# Mutating a minibinder against a Paraburkholderia GTP-binding protein

The target, a GTP-binding protein from Paraburkholderia (possibly one domain of it): MRASSKLLMGGATASRVAHPDIDSFCLTYSQALPMQAFETALTVLLGYHGERIPRVKGIGNFIGESRPVVFHGVQQLLHEPLRLEAWPDDDHTTRLVFIVQGLARSVIEETITHFLREAGVEATASC

The starting 64-residue minibinder: RSEEEFEEIFKEKYDRQFEREYREYLESGGEEDPEVVYERLKRKRDRMSEQSKREVKRFFEKHQ

Predicted structure:
């Protein structure tokens, strides 16, 4: 029989149980993006949809910036972007992972497209 | 969040960016007149803040 010391030493694994209507999906963009417009889009998405977008995380390729930019949003707040020293490989696509609750992927795509278009950029996400 | 709340969020964001950029300039030992740099960064902050206000307004017009 295993000793109970594993419980006392914090050996218990915290497994996250998925909520019934939680989904995740990935969006990618092949072209460099206008950073201000992109940050604006994410800020509006997180704040407007509230609890329906509990998390977003990604790495971005932005016009005028040679370094990758890491960003993440949690609970309606987009955290300050972090510039990495270098790209980890030669795949310089912008990649986003959204965790959503009761919100269609198309709503997020259309919102991002709107803000990019306001900045003069036509970019379509793929996954 | 409301349109007004977003406008406040973006104004605060660009105010902080302006303060950070000016502080970094002062720490860099640059040779430009600090008053010239200050005014340049302030105008940049004002332009970015106004742009975000217009973008948010258009977003709410489309979704409201």
């Amino acid at each position: 029989m295993r000793a109970s010391s594993k419980l006392l030493m914090g050996g218990a694994t915290a497994s996250r149980v998925a909520h019934p209507d939680i989904d995740s999906f990935c969006l990618t963009y092949s072209q460099a993006l206008p950073m201000q417009a992109f940050e604006t889009a994410l800020t509006v998405l997180l704040g407007y949809h509230g609890e329906r977008i509990p998390r977003v995380k990604g790495i971005g390729n932005f016009i005028g910036e040679s370094r990758p930019v890491v960003f993440h949003g949690v609970q309606q707040l987009l955290h300050e972007p972090l510039r990495l020293e270098a790209w980890p490989d030669d795949d310089h696509t912008t990649r986003l992972v959204f965790i959503v609750q009761g919100l269609a992927r198309s709503v997020i795509e259309e919102t991002i497209t709107h803000f990019l278009r306001e900045a003069g950029v036509e970019a379509t996400a793929s996954c | 969040r409301s349109e007004e709340e977003f406008e406040e969020i973006f104004k605060e964001k660009y105010d902080r960016q302006f303060e950070r950029e000016y502080r970094e300039y002062l720490e860099s030992g640059g040779e430009e007149d600090p008053e010239v740099v200050y005014e340049r960064l302030k105008r940049k902050r004002d332009r970015m803040s106004e742009q975000s206000k217009r973008e948010v307004k258009r977003f709410f017009e489309k979704h409201q």

The site is helical. Target residues Val44, Tyr48 and Phe115 offer a hydrophobic surface, with the polar Gln36, Glu39, His114 and Glu118 nearby. The binder faces it with two helices, the first carrying Phe6 and Tyr14, the second Phe59 and Phe60.

All structures and outcomes here come from computation, not from an assay. Each design is compared with the current lead, initially the starting binder.

## Isoleucine 9 to valine, phenylalanine 59 to asparagine

Following these mutations, the binder is predicted to bind much more weakly. Binder Ile9 only grazes target Thr43, whereas Phe59 nestles against target Val44, Tyr48, Thr111 and Phe115. The mutant cannot be placed reliably. Putting a small polar amide on that hydrophobic patch is the likelier cause, though neither change is tested alone.

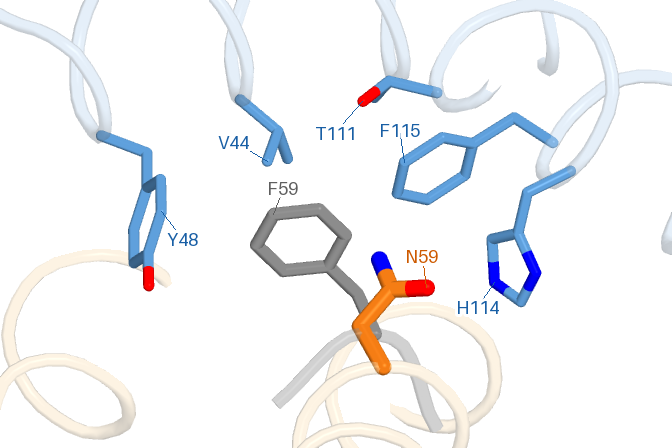
Phenylalanine 59 to asparagine, overlaid on the earlier pose near target Val44, Tyr48 and Phe115, with the old side chain gray, the new orange and target residues blue. These views use one predicted model apiece and draw its polar contacts as dashes; the description keeps to bonds found in a majority of the models.

## Tyrosine 14 to phenylalanine, phenylalanine 59 to tyrosine

Adding this pair should make binding weaker. Binder Tyr14 rests against target Gln36 and hydrogen-bonds to it. The mutations remove its hydroxyl and add one at position 59, in largely nonpolar surroundings. Either could be costly, and no dependable pose emerges to separate them.

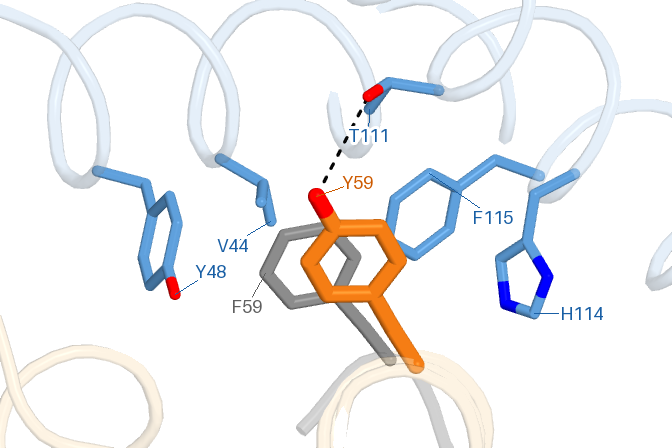
Phenylalanine 59 to tyrosine, with target Val44, Tyr48 and Phe115.

## Phenylalanine 6 to tyrosine, tyrosine 14 to histidine, phenylalanine 60 to tyrosine

Put simply, this trio is expected to make the binder stick far less tightly. In the lead, Phe6 lies against target Thr43, Val44, Gly47 and Tyr48, and Phe60 against target Tyr48. The new pose is uncertain. Added hydroxyls may be hard to bury, and histidine may fall short of target Gln36.

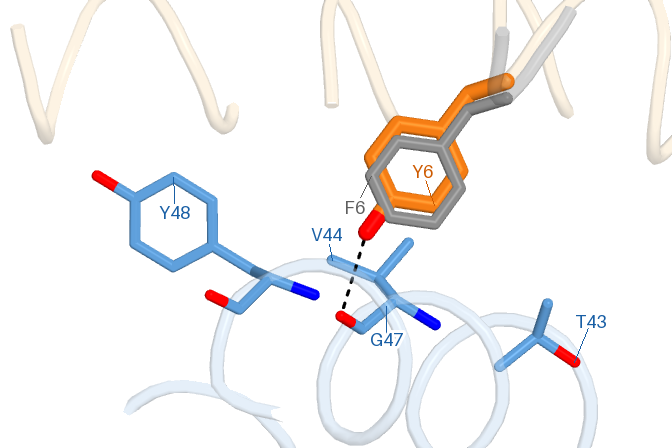
Phenylalanine 6 to tyrosine, with target Thr43, Val44, Gly47 and Tyr48.

## Glutamine 51 to asparagine

Following this mutation, predicted binding is about as strong as before. Binder Gln51 brushes target Gln36, and the shorter asparagine hydrogen-bonds to it. A new hydrogen bond may simply replace one to water, gaining little. The starting binder remains the lead.

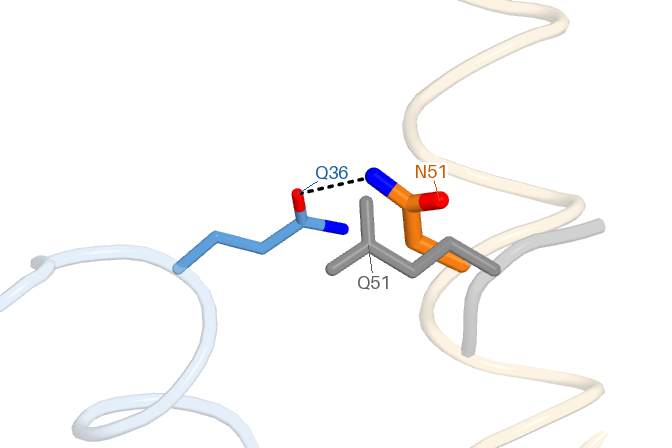
Glutamine 51 to asparagine, with target Gln36.

## Phenylalanine 6 to isoleucine, glutamate 55 to asparagine, phenylalanine 59 to methionine

Adding these three should make binding far weaker. Binder Glu55, which lies against target Phe115, changes along with both rings, and the model finds no convincing arrangement. Isoleucine and methionine are hydrophobic but lack a flat face, so shape may matter as well as greasiness.

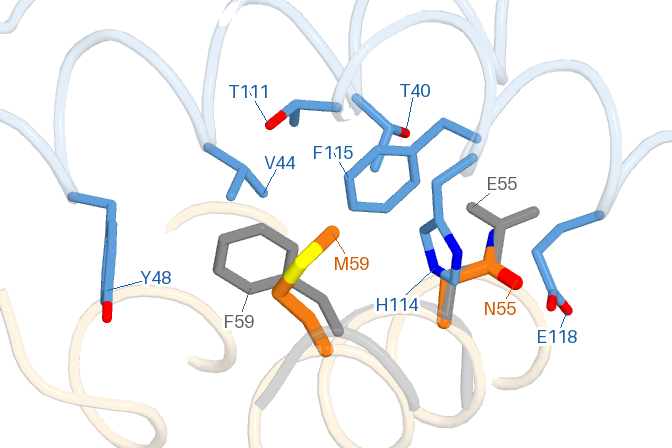
Phenylalanine 59 to methionine and glutamate 55 to asparagine, overlaid on the earlier pose near target Tyr48, His114 and Phe115.

## Phenylalanine 6 to valine, tyrosine 14 to tryptophan, glutamate 55 to alanine

This combination is predicted to loosen the binder's hold greatly, and its placement is unresolved. Valine probably covers too little of the surface around target Val44, while tryptophan may crowd target Gln36. Alanine's own effect is hidden by theirs.

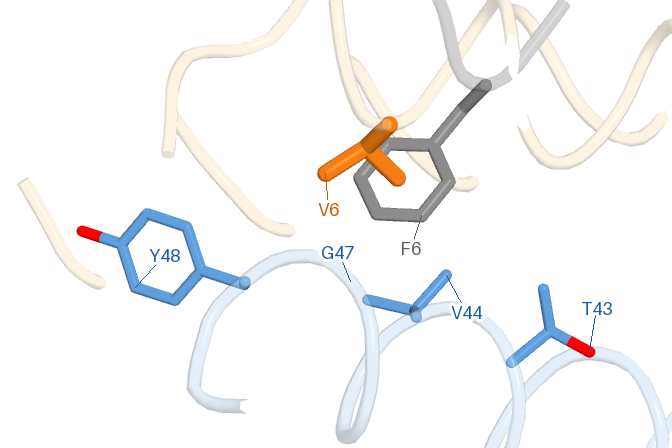
Phenylalanine 6 to valine, with target Thr43, Val44, Gly47 and Tyr48.

## Glutamate 55 to glycine

Following this single mutation, the binder is predicted to bind much more strongly. The side chain that met target Phe115 is gone, and the backbone at position 55 now hydrogen-bonds to target His114. Binder Arg54 gains a salt bridge to target Glu118 and binder Val56 reaches target Phe115, although binder Arg58 loses its snug fit against Glu118.

Glycine usually destabilizes helices, but here it plausibly lets the helix approach more closely, while removing a negative charge near target Glu118. This design becomes the current lead.

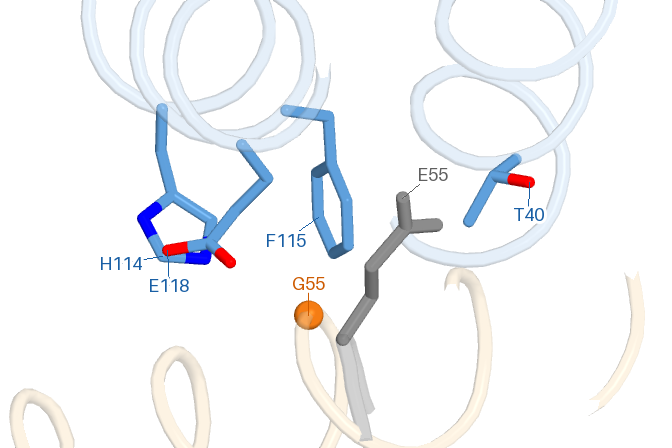
Glutamate 55 to glycine, with target His114, Phe115 and Glu118.

## Lysine 57 to arginine

Adding this mutation should make binding essentially no different. Both side chains are positive, and neither keeps a lasting contact with the target. The lead is unchanged.

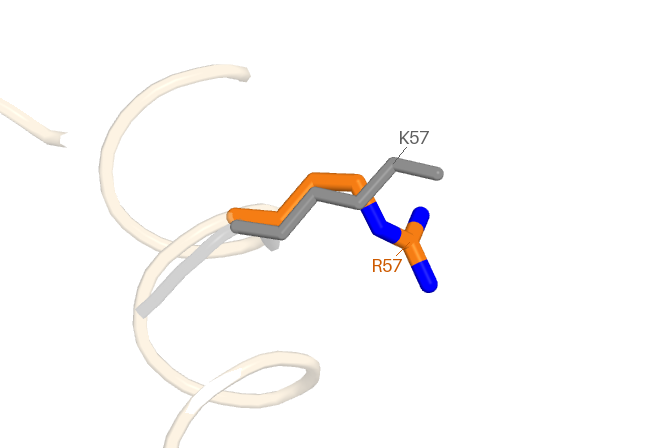
Lysine 57 to arginine, with no target residue close enough to draw.

## Tyrosine 14 to glutamine, phenylalanine 59 to isoleucine

Put simply, this pair should make the binder stick much less tightly. No trustworthy pose is found. The rings that met target Gln36 and the patch around target Phe115 are both gone, and the smaller replacements probably cover less surface.

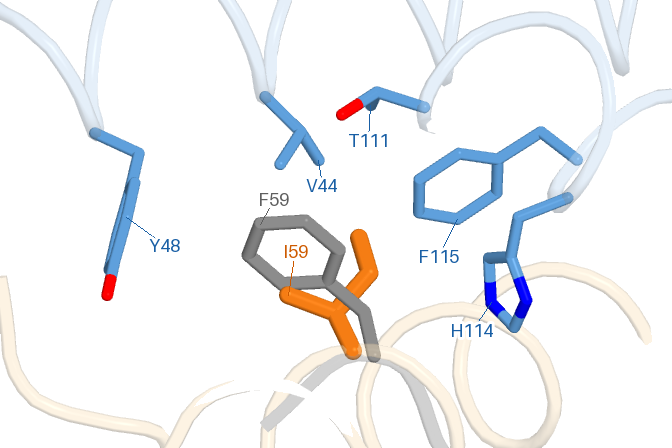
Phenylalanine 59 to isoleucine, overlaid on the earlier pose near target Val44, Tyr48 and Phe115.

## Arginine 1 to methionine, glutamate 35 to lysine, histidine 63 to glutamine

Following these mutations, modelled binding is stronger. Binder Met1 keeps arginine's contact and backbone-to-backbone hydrogen bond with target Gly47. Binder Gln63 leans on target Tyr48 as histidine did, and position 35 has no persistent target contact either way. The contacts do not explain the gain, and all three mutations enter the lead.

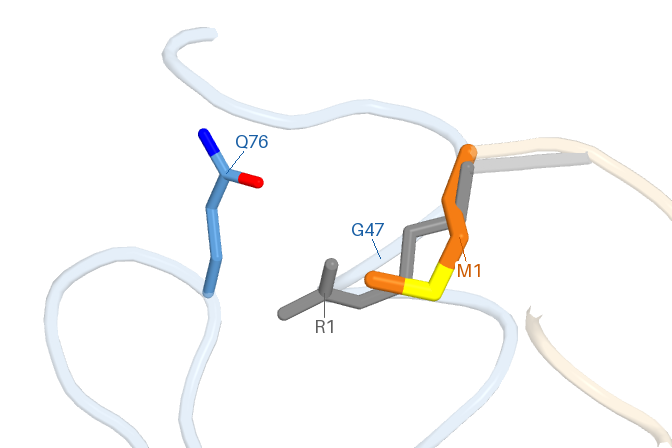
Arginine 1 to methionine, with target Gly47 and Gln76.

## Methionine 48 to glutamine, arginine 54 to tyrosine, lysine 62 to asparagine

Adding this set should make binding weaker. Binder Gln48 keeps methionine's contacts with target Gln36 and adds a hydrogen bond. However, Tyr54 loses the salt bridge to target Glu118, and Asn62 only skims target His114, which lysine lay against and hydrogen-bonded to. Those losses probably outweigh the gain.

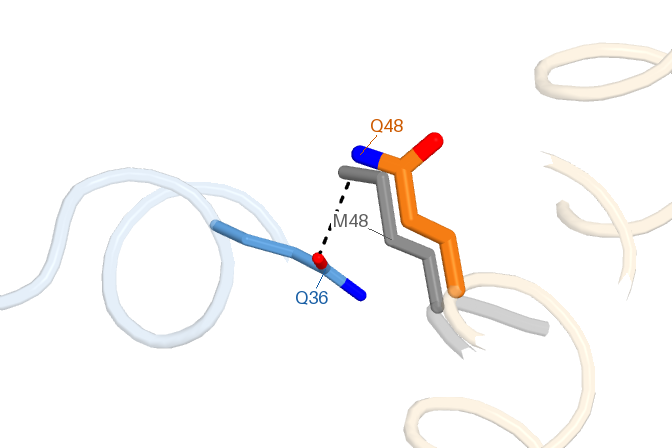
Methionine 48 to glutamine, with target Gln36.

## Phenylalanine 6 to lysine

Put simply, lysine here is predicted to make the binder stick far less tightly. The lead's ring covers target Val44, Gly47 and Tyr48, while the mutant has no credible docking position. This mutation stands alone, so position 6 itself matters, presumably because a flexible, charged chain suits that nonpolar surface poorly.

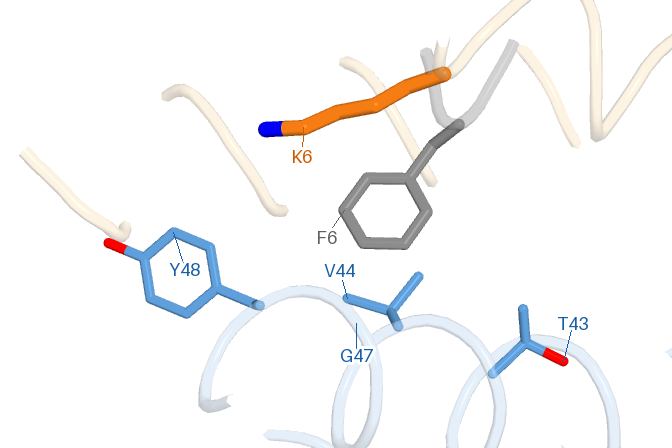
Phenylalanine 6 to lysine, overlaid on the earlier pose near target Val44, Gly47 and Tyr48.

## Glutamine 51 to asparagine, arginine 58 to glycine

Following this pair, the binder is expected to bind more strongly. Binder Asn51 again hydrogen-bonds to target Gln36, replacing faint contacts. Gly58 gives up arginine's salt bridge to target Glu118 and just brushes target His114, while binder Val56 loses target Phe115.

Asn51 alone made little difference earlier, which hints at a benefit from removing bulk at position 58, but that test used a different lead. Both mutations are carried forward.

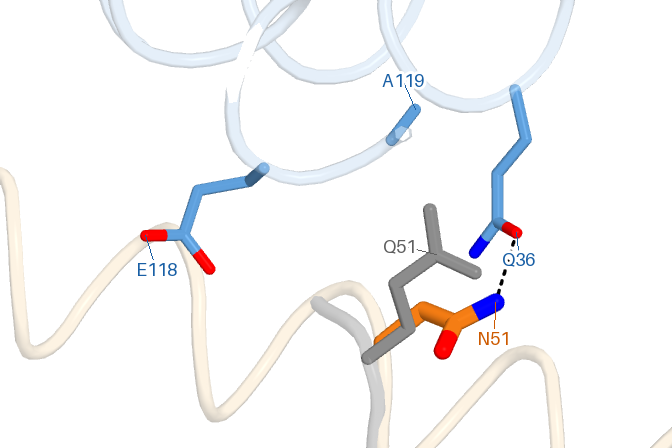
Glutamine 51 to asparagine, with target Gln36, Glu118 and Ala119.

## Lysine 35 to glutamate, glycine 55 to serine, glutamine 63 to asparagine

Adding these mutations should make binding weaker. Binder Ser55 keeps the backbone hydrogen bond to target His114 and touches target Phe115 and Glu118. Yet binder Arg54 loses its salt bridge, and Lys62 its hydrogen bond. Binder Asn63 scarcely reaches target Tyr48, and position 35 still has no regular partner. Even a small side chain at 55 may displace the helix, though this design does not isolate it.

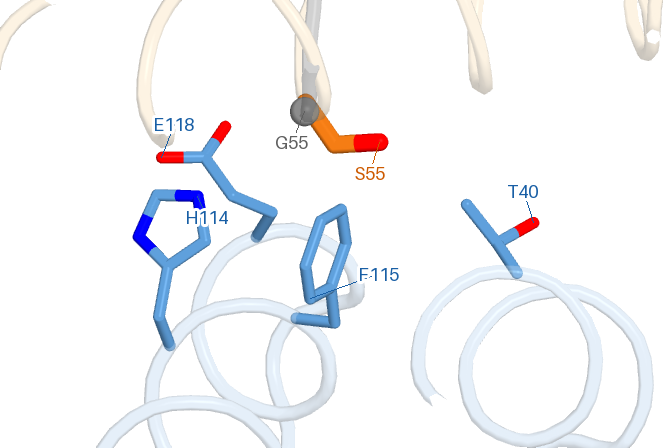
Glycine 55 to serine, with target His114, Phe115 and Glu118.

## Phenylalanine 60 to methionine

Put simply, methionine here should make the binder stick less tightly. Both side chains contact target Tyr48, so the difference probably lies in the fit: a rigid aromatic ring may complement tyrosine better than a flexible chain does.

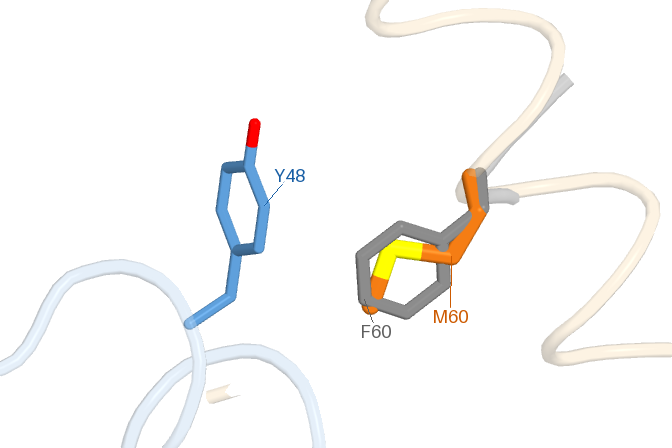
Phenylalanine 60 to methionine, with target Tyr48.

## Serine 52 to alanine, glutamine 63 to asparagine

Following these mutations, predicted binding is about the same. Binder position 52 stays in light contact with target Gln36 and Thr40, and Asn63 loosens the contact with target Tyr48. Both positions seem tolerant of these changes, and neither mutation is kept.

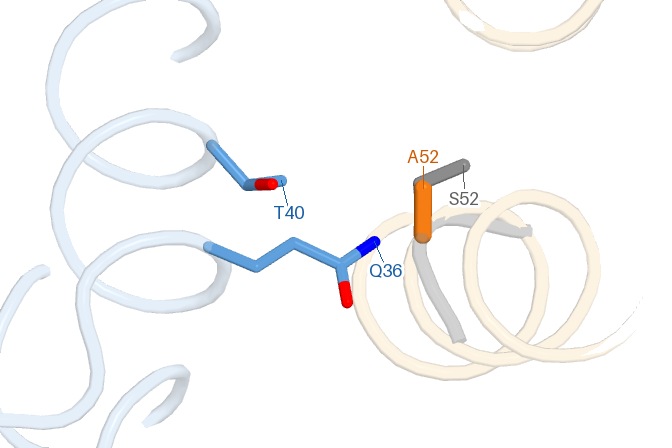
Serine 52 to alanine, with target Gln36 and Thr40.

## The final design

The best design is the lead carrying Met1, Lys35, Asn51, Gly55, Gly58 and Gln63: MSEEEFEEIFKEKYDRQFEREYREYLESGGEEDPKVVYERLKRKRDRMSENSKRGVKGFFEKQQ

Its interface is modelled with confidence, and it is predicted to bind far more strongly than the starting binder.

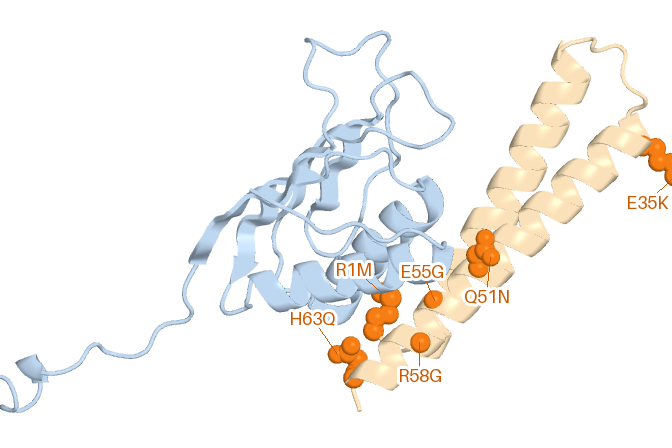
The final complex, with the target pale blue, the binder pale orange and side chains that differ from the start as orange spheres.

## What this target wants

The predictions favor phenylalanines over the target's Val44, Tyr48 and Phe115 surface. Single mutations support this at binder positions 6 and 60. Every design replacing Phe59 or Tyr14 also fares worse, though always with other changes. Binder Phe10, against target Thr40, Thr43 and Val44, is untested.

Around that core, the favored design has polar partners. Binder Tyr14, Asn51 and the Met48 backbone meet target Gln36. Binder Lys13 pairs with target Glu39, Arg54 with target Glu118, and Lys62 with target His114.

Near target His114 and Phe115, the predictions favor leaving room, with glycine at binder position 55 and, less certainly, 58. They argue against shrinking the aromatic side chains or making them polar, and against trading the contacts of Arg54 and Lys62 for an extra hydrogen bond elsewhere.